# Fitting two helices to a STAS domain

How do you cover a greasy protein surface while satisfying the polar groups scattered around it? That is the problem posed by this site on a STAS domain-containing protein from Paraglaciecola. Leucines, isoleucines and aromatic rings lie alongside charged side chains and backbone groups that need hydrogen bonds from either water or a binder.

The binding effects described here all come from predicted structures, and none is a measurement.

The target sequence: MQYEISVNDTCVSVIFEGNLRAIDLIFMYRDPHYREAILGKNVLFLDFSNVTGSELTAEDTQGLLLMSKLDPQKAKNMQLVILVNPGRANNISKLCENIFSDSSWHVNVCESKEAALKLL

The starting binder, a 68-residue minibinder with two helices joined by a loop: SRRRRRYSSSDEDEAEANARARIIFLLITLIAFVEGNDDLDDPEVQKVIDNFVDAIKELLKIMKKASQ

Co-folded model of the target and the binder:
Amino acid sequence: MQYEISVNDTCVSVIFEGNLRAIDLIFMYRDPHYREAILGKNVLFLDFSNVTGSELTAEDTQGLLLMSKLDPQKAKNMQLVILVNPGRANNISKLCENIFSDSSWHVNVCESKEAALKLL
Amino acid sequence: SRRRRRYSSSDEDEAEANARARIIFLLITLIAFVEGNDDLDDPEVQKVIDNFVDAIKELLKIMKKASQ
Repeated sequence: MQYEISVNDTCVSVIFEGNLRAIDLIFMYRDPHYREAILGKNVLFLDFSNVTGSELTAEDTQGLLLMSKLDPQKAKNMQLVILVNPGRANNISKLCENIFSDSSWHVNVCESKEAALKLL
Repeated sequence: SRRRRRYSSSDEDEAEANARARIIFLLITLIAFVEGNDDLDDPEVQKVIDNFVDAIKELLKIMKKASQ
């Protein structure tokens, strides 16, 4: 199992482990538990600290991107706390700042569980 | 033991869940791809990053406009 979804009183957590594969992300996206959890809470914790690698190719990512494109959407903002492995936060923070700077979403990228937990 | 499905929420709640699910899915995919690549200066890697960044920003823009 490459992901675990848990819901507590304040947030939804998605915890990844091991070597990530495109099929695991497809299963997560189509999982009713994923969709129900995200609707139920406004705070999301994404934990990549136990990820050891990724089998995603550029071709895989193109297919995943196309799969996602078809629905018109209306949504409220979220608060995201993203925990990554040491040395990764600078690049991922720059991407998140680029993506969310003109939105009402609040995104924080952390390299330690202690820092992440202070924000939850 | 059949459970009654809660359908008291509007089409608006389902659209919100779908929008959140798509943005978070694309972001998770982008992070997973970045985690798997040591050479972020590779043009093919940057092309993937740019495509996902653009796709997420477009979704956020559509959602912001729709919420007016």

Each variant carries one binder mutation and is compared with the parent sequence, meaning the best design up to that point.

## A21K

Can lysine replace this alanine in helix 1? A21K is predicted to be deleterious. Ala21 rests against target Arg35, and its backbone hydrogen-bonds to target Tyr34. The variant cannot be placed reliably, so its contacts are unknown, but a long, positive side chain may be both crowded and repelled beside that arginine.

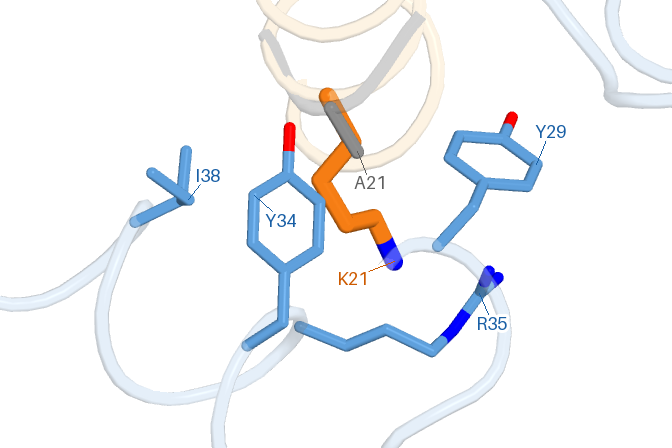
A21K near target Tyr29, Tyr34, Arg35 and Ile38, with the old side chain gray, the new one orange and target residues blue. Dashes in these pictures mark polar contacts in a single prediction; the text follows the consensus of the predictions, so the two can differ.

## L27I

Does it matter where the side chain branches at position 27? L27I is predicted to be neutral. Both residues reach from helix 1 to target Phe100, suggesting that either hydrophobic shape serves. The parent sequence keeps leucine.

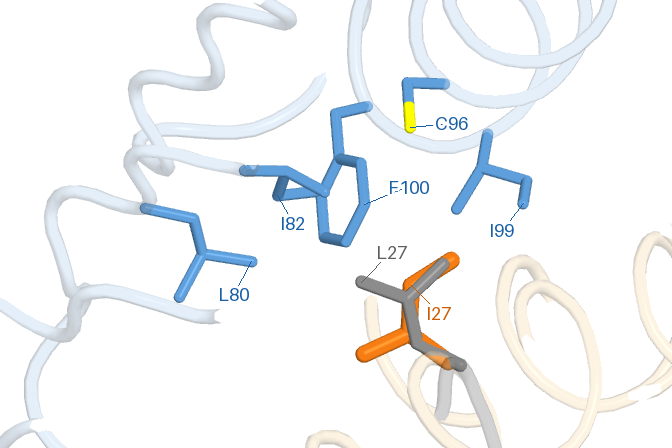
L27I with target Ile82, Ile99 and Phe100.

## I28F

What does an aromatic ring do at the next position? The prediction for I28F is deleterious. Ile28 sits among target Phe16, Met28, Leu46 and Phe48. Phenylalanine matches that oily chemistry but may be too bulky, although the modelled complex is too uncertain to show a clash.

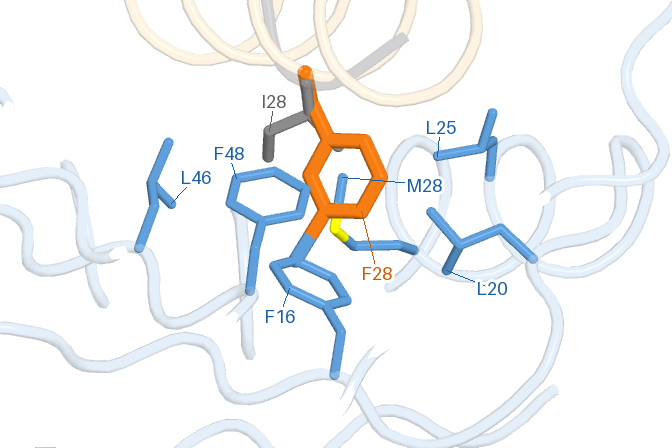
I28F among target Phe16, Met28, Leu46 and Phe48.

## A15L

How does leucine fare earlier in helix 1? A15L is also predicted to be deleterious. Ala15 only grazes target Gln73, and no trustworthy binding arrangement emerges with leucine. A larger hydrophobe may suit this polar loop poorly, but so faint a contact leaves the cause open.

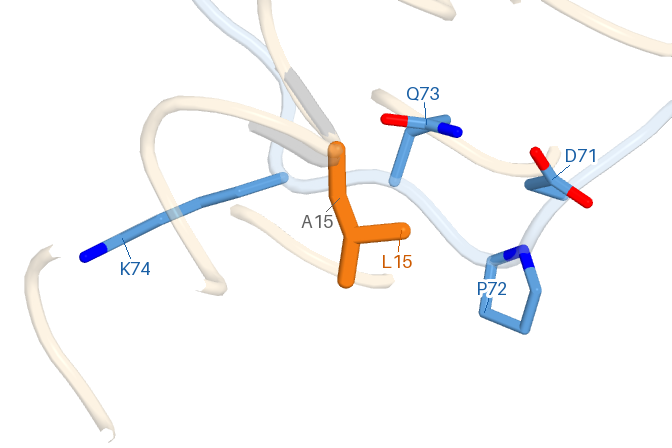
A15L beside target Asp71, Pro72, Gln73 and Lys74.

## S67V

What about valine at the end of helix 2? S67V comes out neutral in the prediction. Serine brushes target Lys74, while valine brushes target Ala75. Neither engages much, which probably explains the indifference, and serine stays.

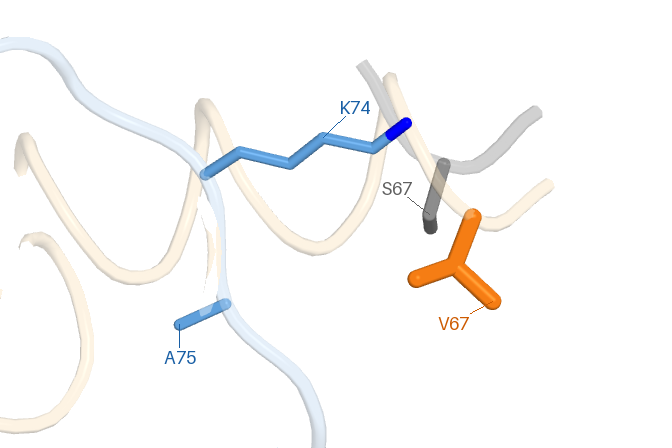
S67V near target Lys74 and Ala75.

## L26K

What happens when a leucine in the middle of helix 1 becomes charged? L26K is predicted to be strongly beneficial. Leu26 lies against target Leu65 and Ser68. Lysine retains the contact with Leu65 and adds hydrogen bonds to that residue's backbone and to Ser68.

The likely advantage is lysine's dual character: its hydrocarbon stem covers nonpolar surface, while its amino group donates hydrogen bonds that leucine's side chain cannot. This variant becomes the parent sequence.

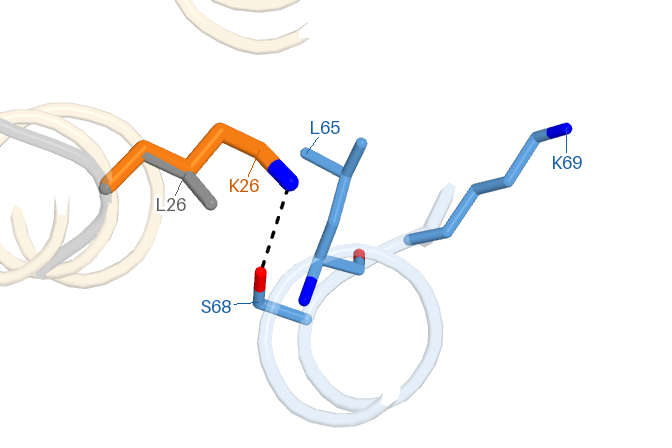
L26K with target Leu65, Ser68 and Lys69.

## I28Q

Will position 28 take a polar side chain? I28Q is predicted to be strongly deleterious, and the variant has no dependable docked structure. The isoleucine it replaces is surrounded by target Phe16, Met28, Leu46 and Phe48. An amide there would presumably lose its water and find few hydrogen-bond partners in return.

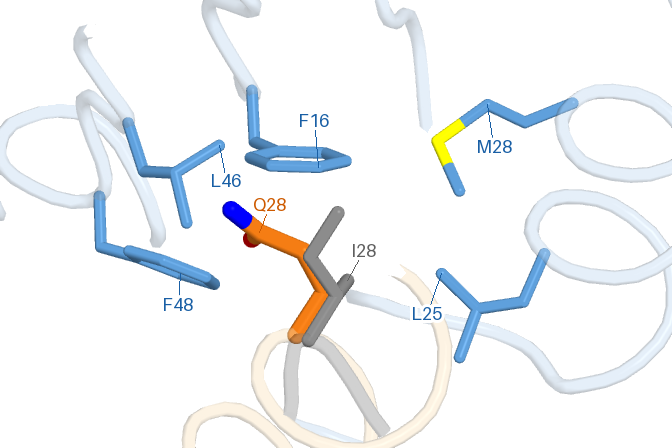
I28Q laid onto the earlier design's pose, among target Phe16, Met28, Leu46 and Phe48.

## I28A

And if the same side chain shrinks to a methyl group? I28A is predicted to be beneficial. Alanine gives up isoleucine's close packing and only skims target Phe16, Leu25, Met28 and Phe48. Elsewhere, binder Glu35 gains hydrogen bonds to target Asn85, and binder Arg22 regains contact with target Tyr29, though a few other contacts disappear.

Together, the substitutions here suggest a tight, nonpolar spot where a small residue lets the helix settle. Ala28 joins Lys26 in the parent sequence.

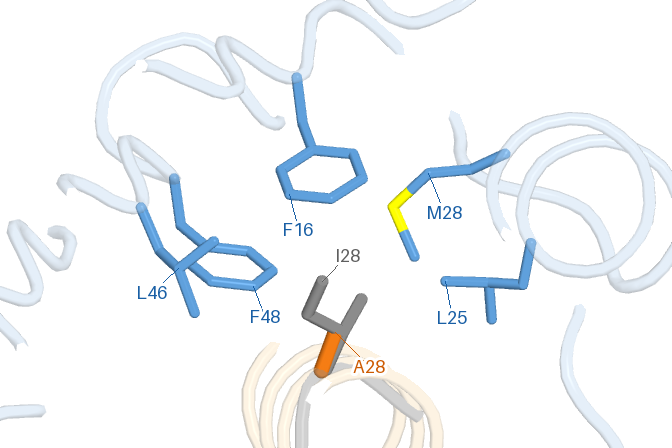
I28A with target Phe16, Leu25, Met28 and Phe48.

## S9Y

What does tyrosine do near the start of helix 1? The predicted effect of S9Y is neutral. Ser9 has no lasting contact with the target, whereas tyrosine reaches target Leu39. This peripheral contact apparently adds too little to matter, and it is not carried forward.

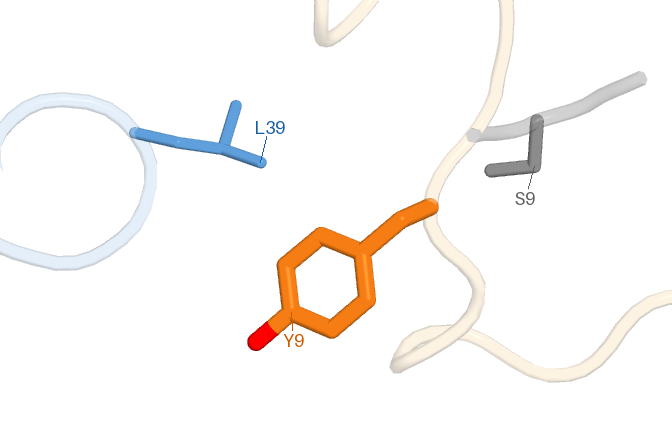
S9Y near target Leu39, with the old binder laid onto the new pose.

## F25L

How does leucine compare with the ring at binder position 25? Prediction finds F25L beneficial. Phe25, in helix 1, touches target Leu25, Tyr29, Leu64 and Ser68, and leucine holds on to just Leu25 and Tyr29. Meanwhile, binder Glu16 gains contact with target Leu39, and binder Arg20 with target Ile38 and Lys76, as contacts with target Tyr34 fall away.

The smaller hydrophobe may let the helix seat more comfortably, a reminder that reaching more neighbors need not mean fitting better. The parent sequence now carries F25L, L26K and I28A.

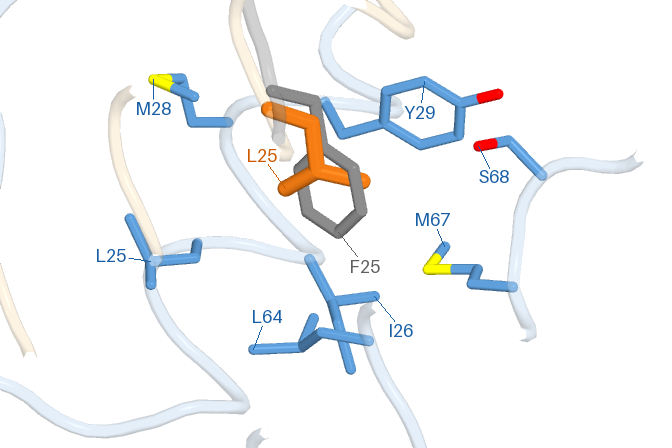
F25L among target Leu25, Tyr29, Leu64 and Ser68.

## E12D

Does the length of this acidic side chain in helix 1 matter? E12D is predicted to be neutral. Neither residue keeps a steady hold on the target, and the charge is unchanged. Glutamate remains.

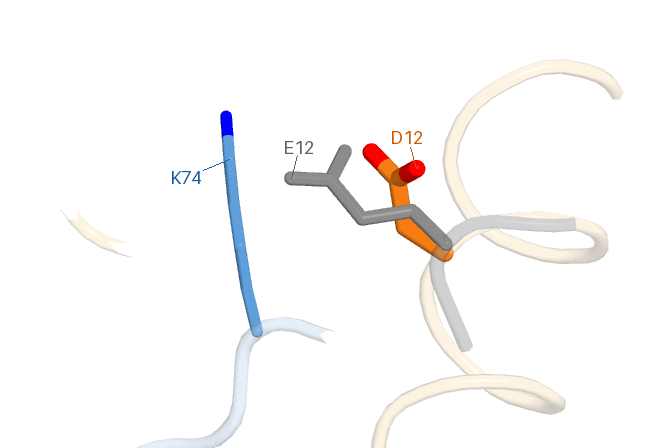
E12D with target Lys74.

## E58K

What about reversing a charge in helix 2? E58K is likewise neutral in the prediction. Both glutamate and lysine stay clear of sustained target contact, so their charges probably face water. The mutation is left behind.

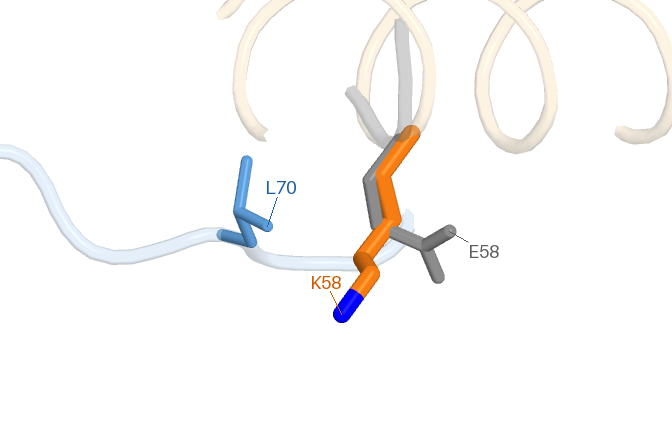
E58K with target Leu70.

## I62K

Can lysine stand in for isoleucine further along helix 2? For I62K, the computed effect is neutral. Both side chains lean on target Pro72, so lysine's stem seems an adequate substitute at this edge. Unlike Lys26, it adds no hydrogen bond, and Ile62 is retained.

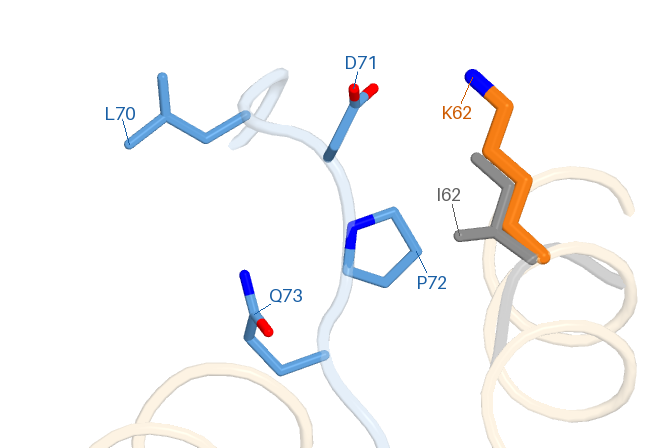
I62K beside target Leu70, Asp71 and Pro72.

## E16Q

What follows from removing the charge at position 16? E16Q is predicted to be neutral. From helix 1, Glu16 contacts target Leu39 and Ala75 and hydrogen-bonds to the backbone of target Lys76. Glutamine does the same and also rests against Lys76, suggesting that shape and hydrogen bonding matter more here than charge. The parent sequence is unchanged.

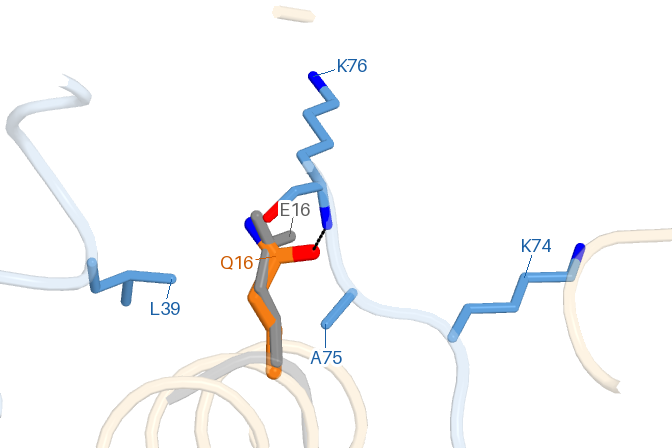
E16Q with target Leu39, Ala75 and Lys76.

## L60P

How does proline fare within helix 2? L60P is predicted to be severely deleterious. Leu60 nestles against target Ile99, Phe100, Ser103 and Trp105, and proline maintains none of these contacts. Binder Lys26 also loses its original hydrogen bonds, though it finds the backbone of target Ser68.

Proline lacks the backbone NH that a helix needs, so lost packing and a distorted helix could both contribute.

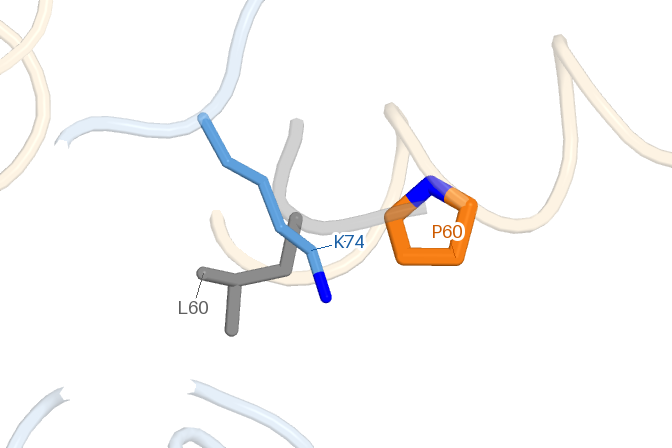
L60P with target Lys74, with the old binder laid onto the new pose.

## F33Y

Does a hydroxyl change anything on this ring late in helix 1? The prediction for F33Y is neutral. Both rings lie against target Leu56 and Thr61, and the hydroxyl picks up no hydrogen bond to the target. The ring appears to do the work, and phenylalanine stays.

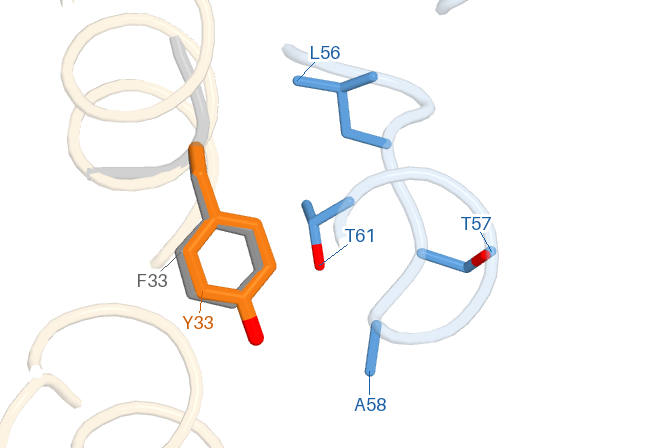
F33Y with target Leu56, Thr57 and Thr61.

## R22Q

What if an amide replaces arginine at position 22 of helix 1? R22Q is predicted to be neutral. Glutamine preserves the contacts with target Tyr29 and Ser68, and both it and binder Asn18 form new hydrogen bonds to Tyr29. These may merely replace bonds to water, since they bring no clear gain. Arginine is kept.

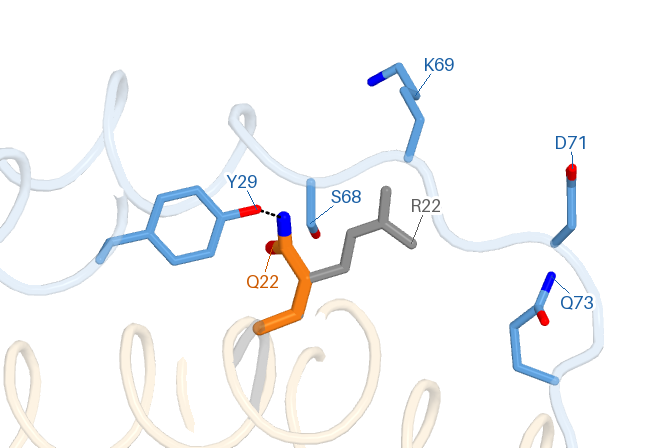
R22Q beside target Tyr29, Ser68 and Lys69.

## A32V

Is there room for valine late in helix 1? A32V has a neutral predicted effect. Alanine touches target Leu20, and valine extends to target Phe48 and Leu56 as well. Binder Lys26 trades its hydrogen bond to target Ser68 for one to the backbone of target Met67. The extra bulk seems to fit without helping, so alanine remains.

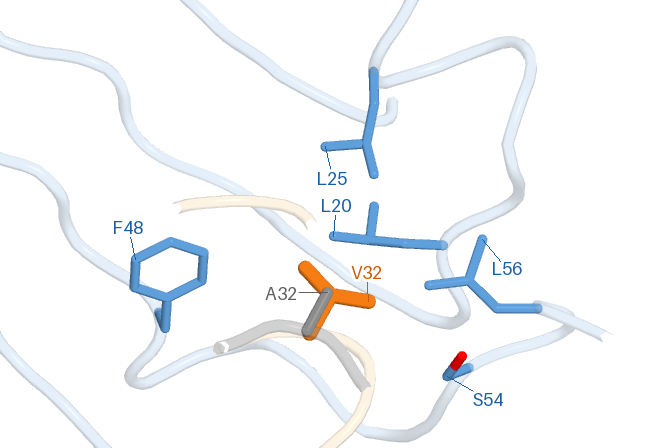
A32V among target Leu20, Phe48 and Leu56.

## A19I

How does isoleucine compare with alanine at position 19? A19I is predicted to be strongly deleterious. Ala19, in helix 1, sits lightly against target Gln73 and Ala75. Isoleucine presses more firmly on Gln73, while binder Arg20 loses its packing and hydrogen bond with target Lys76, and binder Glu16 loses target Leu39.

The branched side chain may push the helix and this target loop out of alignment, weakening the neighboring contacts. It is not adopted.

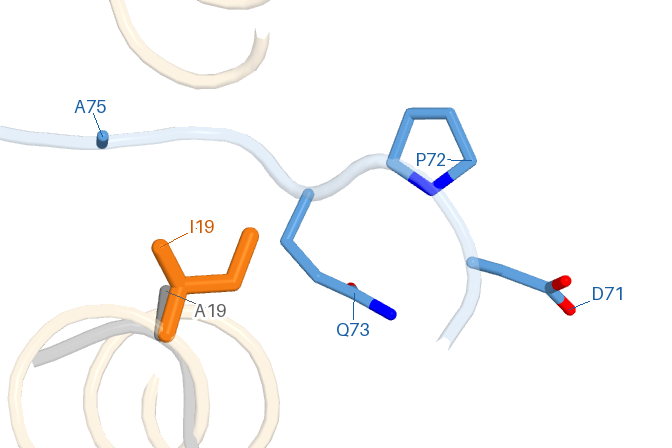
A19I beside target Pro72, Gln73 and Ala75.

## The resulting design

The best design combines F25L, L26K and I28A. It is predicted to bind far better than the starting binder, and its interface is modelled with confidence.

Its sequence: SRRRRRYSSSDEDEAEANARARIILKLATLIAFVEGNDDLDDPEVQKVIDNFVDAIKELLKIMKKASQ

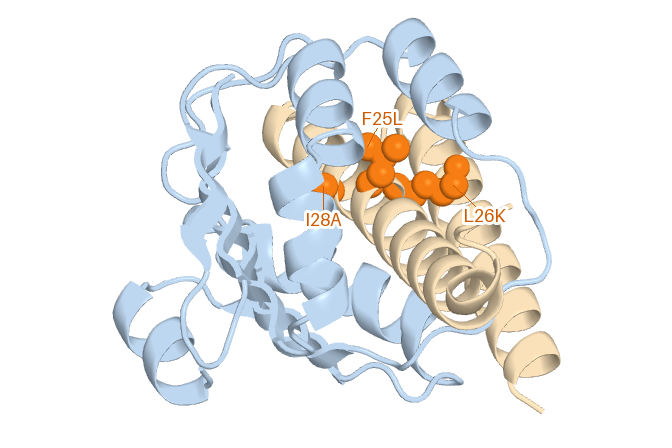
The final complex, with the target pale blue, the binder pale orange and side chains that differ from the start as orange spheres.

## What this target wants

The predictions favor a hydrophobic face with carefully sized side chains. Binder Ile23, Leu27 and Leu60 gather around target Phe100, while binder Val53 and Ile56 cover target Ile99. Binder Leu30, Ile31 and Phe33 extend that face, though many of these positions were never varied. Leucine is preferred to phenylalanine at binder position 25, and alanine does best of the residues tried at 28.

Polar contacts border this core. Lysine is favored at binder position 26, where it can hydrogen-bond near target Leu65 and Ser68. Binder Arg20 engages the backbone of target Ile38, Lys41, Lys76 and Asn77, and binder Glu35 and Asp38 pair with target Arg88, although no mutation tests these directly.

The predictions argue for keeping alanine at binder positions 15, 19 and 21, where each larger replacement is deleterious, and for avoiding phenylalanine or glutamine at 28 and proline at 60. Peripheral positions such as 9, 12, 58 and 67 tolerate the changes tried but offer no predicted gain.